The site on this KH domain-containing protein from Bacillota posed a mixed chemical problem. Its strands displayed hydrophobic side chains beside charges of both signs, then ran into a polar loop, so a binder had to cover nonpolar surface while accommodating groups that are costly to strip of water. The binder was a nanobody (VHH) of 115 residues. However plausible they seem, the structures and binding effects described here were all computed, and none was measured.

Target sequence: MVDYEKAVHGLIDPLVENPESIMIRELPGSTARDVTLLIVSEDKDTARLIGKRGSVANALREAIGIAGKADNSNIRIHLKFESFDESKKEAAE

Starting nanobody: QLQLVESGGGLVQAGGSMRLSCAASRNTILFLAGWHRQAPGKQRELVAKILDSRTFYADSVKGRFTISRDNTKNTVYLQMNSLKVEDTAVYYCAAMADDDDDRYWGQGTQVTVSS

Predicted starting complex, target first:
Amino acid sequence: MVDYEKAVHGLIDPLVENPESIMIRELPGSTARDVTLLIVSEDKDTARLIGKRGSVANALREAIGIAGKADNSNIRIHLKFESFDESKKEAAE
Amino acid sequence: QLQLVESGGGLVQAGGSMRLSCAASRNTILFLAGWHRQAPGKQRELVAKILDSRTFYADSVKGRFTISRDNTKNTVYLQMNSLKVEDTAVYYCAAMADDDDDRYWGQGTQVTVSS
């Protein structure tokens, strides 16, 4: 089985200012075959990892999806992004 | 499904203290949890967040508020000291548990600080 946490670090660490502060946590997804990697980073780095209209996040998801297809585990990896030190207000609901 | 239930809100005089609690509906670890608040006519804002042992506080509450977690009770707390009228808001708990990948919100508890 591919070490997806290590693979994600390899992809995102060069893209951020503070790679040492990144935490990746594996969580069970909606089914037994779904696994979520929660990526928690500083607010500025989270914005970089998402990108305009989610473009960077989508590229990262595609790259991990290719790794998942090459891995015969039949596991679907989902990436979720979270800011730890968010300084901006959330949008009104 | 996980439910978060806030308690501890109410009316308090300026300068006073209050402790909010946020309890999960099942035995789990709320590894990532936080408190947000929304005053009338304002946007909801992050107040405090805890991730494992790391904490973050909004500048407006630093030194006055303390977030903590008791995993044996599946509960996150917000201790609020030196309360000001501008702390008046509905306070919402938000958390992620270590047994699923969803983010959950409580229904909110009103905190009113009178002068």

Residues are numbered sequentially along each chain, with no antibody numbering scheme. Each candidate carried one nanobody edit and was compared with the running best, initially the starting design.

The first candidate carried D101→F in CDR3. The aspartate had rested against target L27 and T36, hydrogen-bonded with P28, T36 and K80, and formed a salt bridge with K80. Predicted affinity fell. The nanobody adopted a different pose, with the ring against target L27 and P28, and this nonpolar contact apparently did not repay the lost polar network.

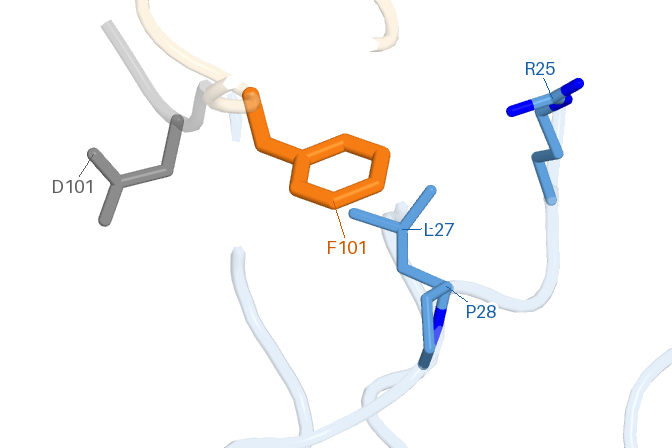
D101→F near target R25, L27 and P28, with the old side chain gray, the new one orange and target residues blue. Throughout, dashed lines are the polar contacts of just the one model drawn; the discussion ignores those that don't recur across predictions.

In CDR1, F31→Y added a hydroxyl to a ring that lay against target R25, L27 and L38. The calculation strongly disfavored this candidate. No reliable binding geometry emerged, possibly because the hydroxyl lacked room or a hydrogen-bond partner near the leucines.

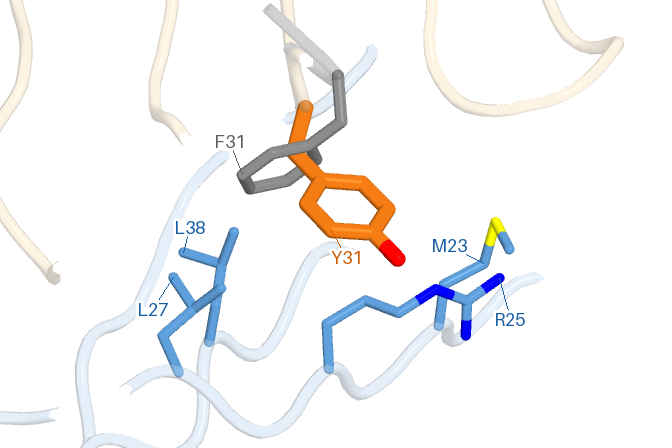
F31→Y beside target M23, R25, L27 and L38.

F31→D replaced the same ring, with its contacts to target R25, L27 and L38, by a short carboxylate. By the model, the candidate was much less likely to bind, and its placement was uncertain. Together with the tyrosine result, this suggested that the patch preferred a wholly nonpolar side chain, despite the nearby arginine.

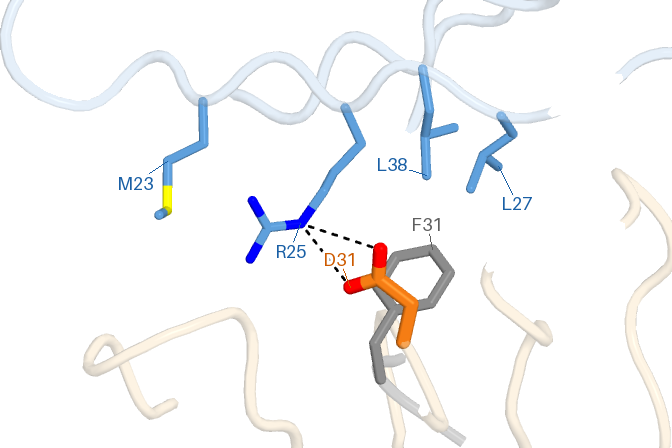
F31→D with target M23, R25, L27 and L38.

The CDR2 edit L51→E changed a leucine nestled among target M23, V40 and F84. Predicted affinity fell sharply. The complex could not be modelled with confidence; the likely cost was burying a charge among hydrophobic side chains that offered it no partner.

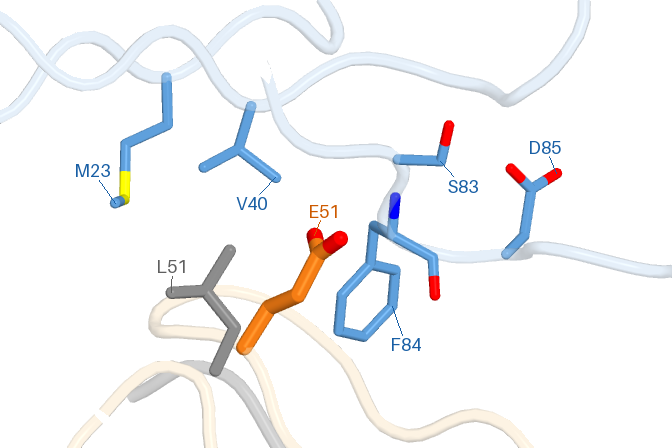
L51→E laid onto the earlier pose, near target M23, V40 and F84.

D101→L put an aliphatic side chain in place of the aspartate that engaged target L27, P28, T36 and K80. This candidate underperformed in silico. The pose changed, and the leucine met only target L27. As with phenylalanine, hydrophobic contact seemed a poor substitute for the aspartate's polar bonds.

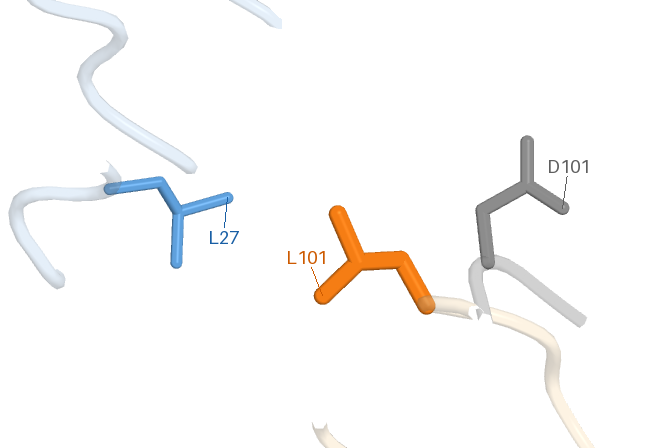
D101→L beside target L27, with the old binder laid onto the new pose.

D98→N neutralized a CDR3 aspartate that only grazed target R25, L27 and P28. The calculation favored the edit, and this candidate became the running best. The asparagine stayed at the fringe of target L27 and P28. Elsewhere, binder L32 gained contact with target V40, while the salt bridges from binder K49 to target E82 and from binder D101 to target K80 were lost. These contacts did not clearly explain the gain, though removing one charge from a run of five aspartates may have eased repulsion within CDR3.

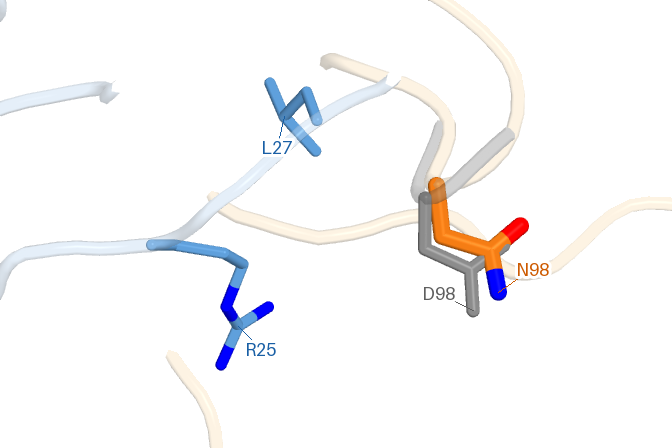
D98→N near target R25 and L27.

With N98 carried forward, R103→K exchanged one cation for another at a CDR3 position that now only brushed target E82. The candidate underperformed badly in silico. The lysine formed a salt bridge with target E82 and touched F84, but the pose shifted. Target F84 left binder L51 for binder L32, H36 and A94, while binder L32 lost target E82 and binder R54 lost its hydrogen bond to target S21. The rearrangement probably cost more than the new salt bridge supplied.

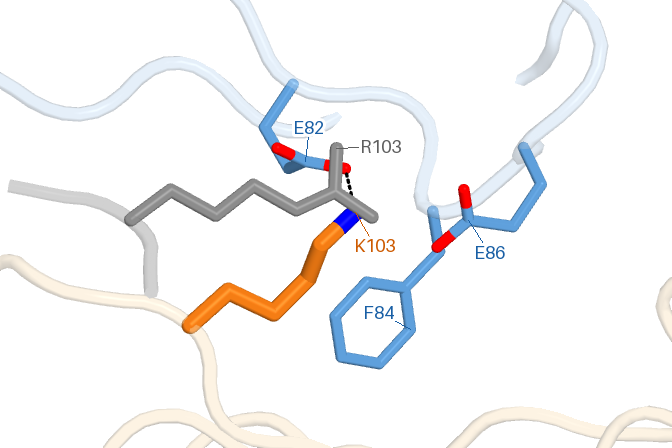
R103→K with target E82, F84 and E86.

R54→E reversed the charge of a CDR2 arginine that hydrogen-bonded to the backbone of target S21 and leaned on F84. Binding became far less likely by the model, which found no dependable pose. Glutamate cannot donate that hydrogen bond, and it may also have been repelled by the acidic residues around target F84.

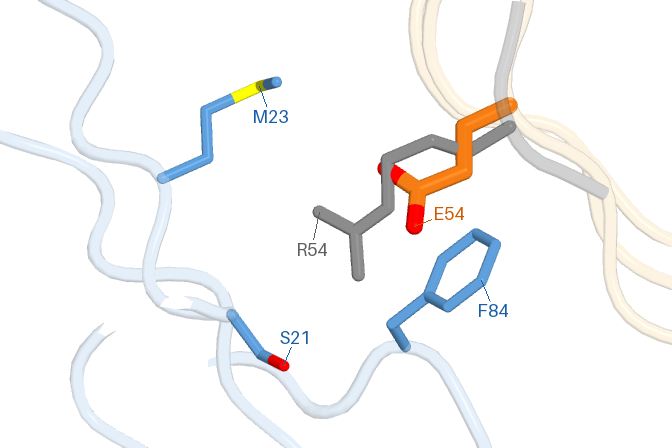
R54→E laid onto the earlier pose, near target S21, M23 and F84.

F56→G removed a CDR2 ring that lay against target F84 and D85. Predicted affinity rose, making this candidate the running best. The glycine only skimmed target F84 through S87. Binder K49 regained its salt bridge with target E82 and binder R54 reached target E86, although R54 lost its bond to target S21 and binder L32 left target V40. The neighboring binder residues T55 and Y57 made backbone hydrogen bonds to target S87, so removing the ring may have let the target loop settle along CDR2.

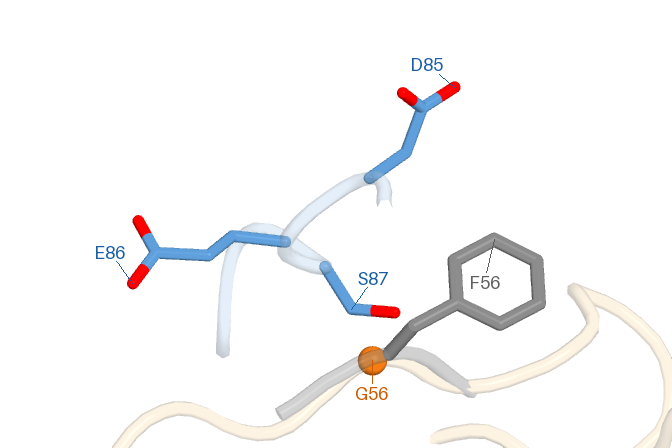
F56→G near target D85, E86 and S87, with the old binder laid onto the new pose.

On the design carrying N98 and G56, K49→H altered a CDR2 lysine that paired with target E82, hydrogen-bonded to the S83 backbone and contacted F84. The edit was heavily disfavored by the calculation. In a shifted pose, histidine kept only the F84 contact. Binder L46 gained target D85, binder R54 traded target F84 and E86 for S21, and binder L32 lost target E82. Shorter and mostly neutral, histidine presumably could not reproduce the lysine's polar interactions.

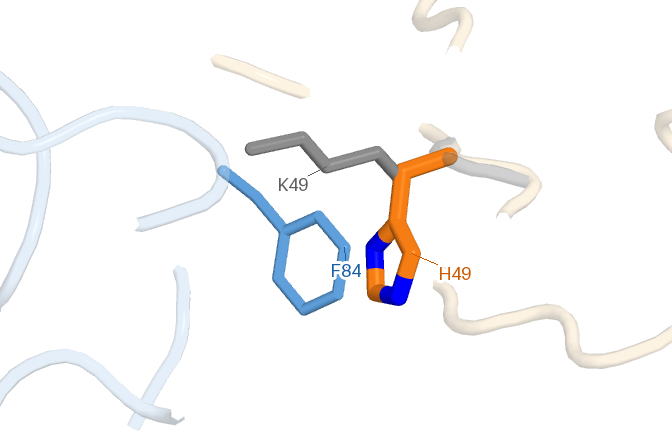
K49→H beside target F84, with the old binder laid onto the new pose.

K49→Y placed a larger ring where the lysine had engaged target E82, S83 and F84. A steep fall in predicted affinity followed, with no trustworthy arrangement of the complex. Tyrosine can donate a hydrogen bond, but probably lacked the charge and flexibility suited to this position.

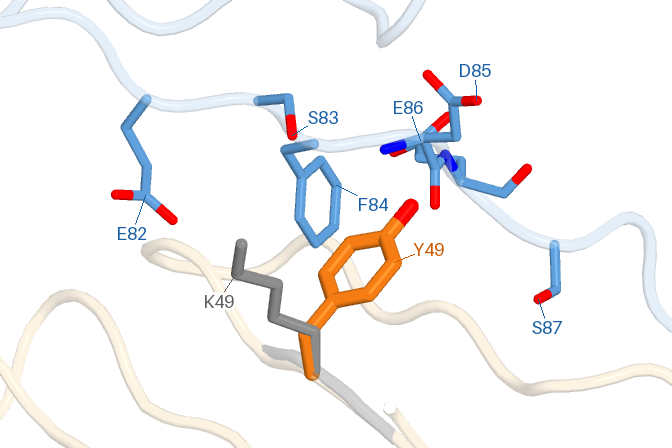
K49→Y laid onto the earlier pose, alongside target E82 through S87.

D52→Y replaced the CDR2 aspartate that formed a salt bridge with target R25. The model rated this candidate much less likely to bind and could not place it securely. Any stacking of tyrosine on the arginine seemingly failed to make up for the lost charge pair.

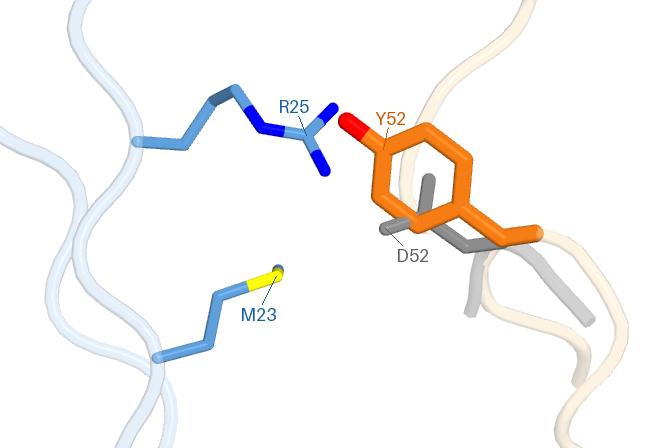
D52→Y laid onto the earlier pose, near target M23 and R25.

A97→F enlarged a CDR3 alanine that had made only glancing contact with target L27. In silico, it underperformed by a wide margin. No convincing pose was obtained, and the alanine's sparse contacts offered little explanation; the ring may have disturbed the shape of CDR3.

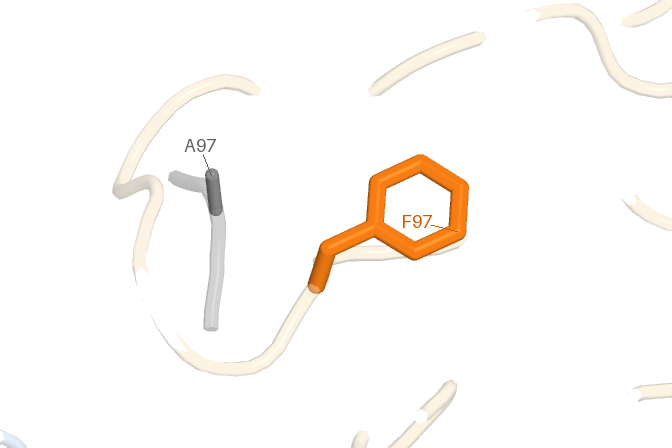
A97→F, with no target residue close enough to be drawn.

K49→V substituted a short, branched side chain for the lysine that reached target E82, S83 and F84. The calculation strongly disfavored it and left the binding geometry unresolved. Valine, histidine and tyrosine all lacked a long, flexible chain ending in a positive charge, which was probably what this position required.

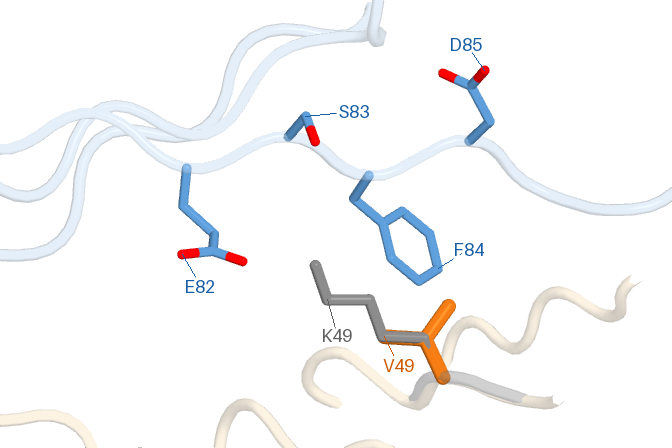
K49→V laid onto the earlier pose, alongside target E82 through D85.

D100→L made a CDR3 position hydrophobic where the aspartate had scarcely met target L27 and P28. Predicted affinity dropped steeply, and no pose was well supported. Direct contacts did not account for so large an effect, but the aspartate may have helped the loop turn and present binder D101.

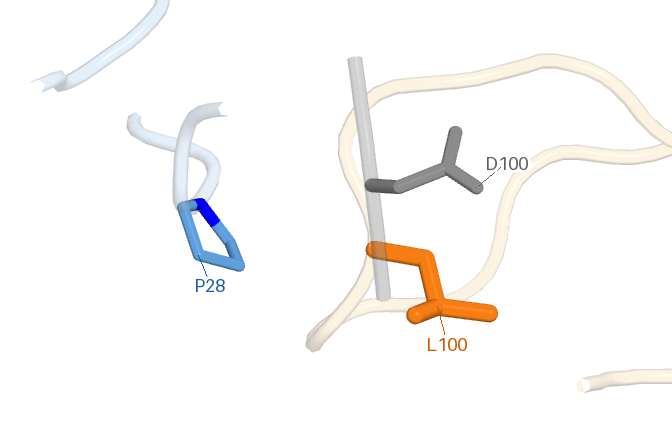
D100→L near target P28.

Next door, D99→F replaced an aspartate in marginal contact with target P28. This candidate was less likely to bind, by the model. The ring remained just as peripheral, yet binder K49 lost its bonds to target E82 and S83, and binder D102 lost its salt bridge with target K80. Binder R54 regained its hydrogen bond to target S21. The penalty thus appeared to arise indirectly, through polar contacts elsewhere.

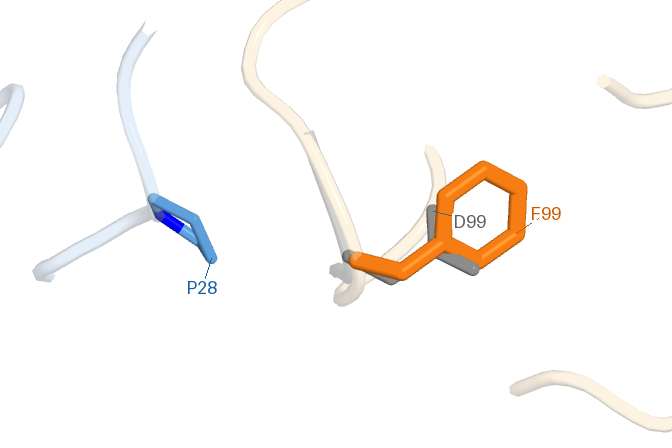
D99→F beside target P28.

Y57→F removed the hydroxyl from a CDR2 residue whose backbone hydrogen-bonded to target S87. The calculation disfavored the change. Phenylalanine retained only a faint contact with S87, and the salt bridges from binder K49 to target E82 and from binder D102 to target K80 disappeared. Because the original bond involved the backbone, the hydroxyl may have mattered by keeping this segment in position.

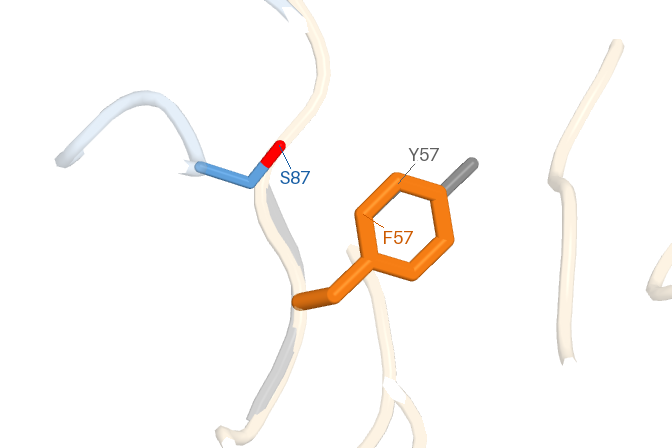
Y57→F next to target S87.

M96→V shortened a CDR3 methionine that rested on target L38. The candidate greatly underperformed in silico, yielding no credible complex. Valine may have been too short to reach the leucine, or its branching may have distorted the base of the loop.

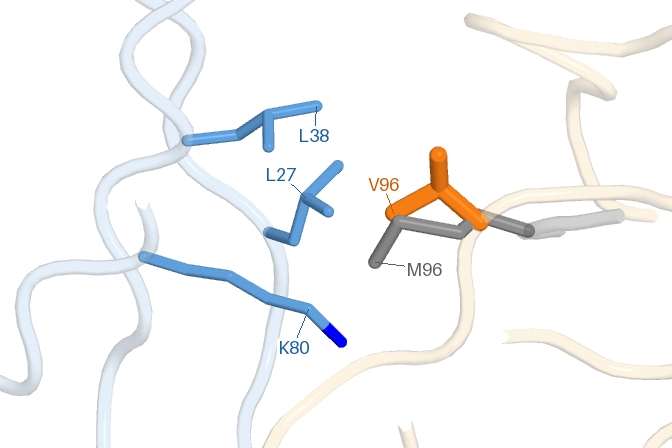
M96→V with target L27, L38 and K80.

The overall best design combined D98→N and F56→G. The calculation strongly favored it over the starting nanobody, and its interface was predicted with confidence.

Final nanobody: QLQLVESGGGLVQAGGSMRLSCAASRNTILFLAGWHRQAPGKQRELVAKILDSRTGYADSVKGRFTISRDNTKNTVYLQMNSLKVEDTAVYYCAAMANDDDDRYWGQGTQVTVSS

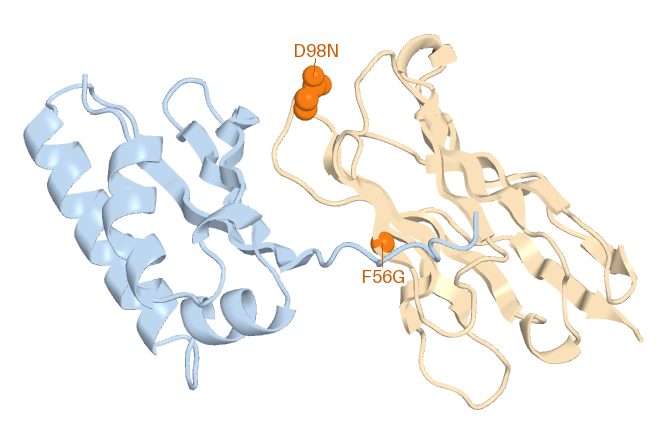
The whole final complex, with the target pale blue, the binder pale orange and the edited positions N98 and G56 as orange spheres.

Taken together, the predictions favored a binder that met the target's hydrophobic strand surface with nonpolar side chains: binder F31 on target R25, L27 and L38, binder L51 among target M23, V40 and F84, and binder M96 on target L38. An acid at position 31 or 51, a hydroxyl on F31 and a shorter, branched residue at 96 each carried a large predicted penalty.

Around that core, the calculation preferred complementary charges. Binder K49 and R103 faced target E82, binder R54 lay by target F84 and E86, binder D52 paired with target R25, and binder D101 and D102 paired with target K80. Charge alone did not settle the outcome, since lysine could not stand in for R103, and D98→N was favored despite lost salt bridges.

At the rim, the predictions favored a neutral amide at binder position 98 and glycine at 56, with Y57 retained and the CDR2 backbone bonded to target S87. They argued against trading polar partners for rings or aliphatic groups, and against adding hydrophobic bulk at binder positions 97, 99 and 100, even though those residues hardly contacted the target.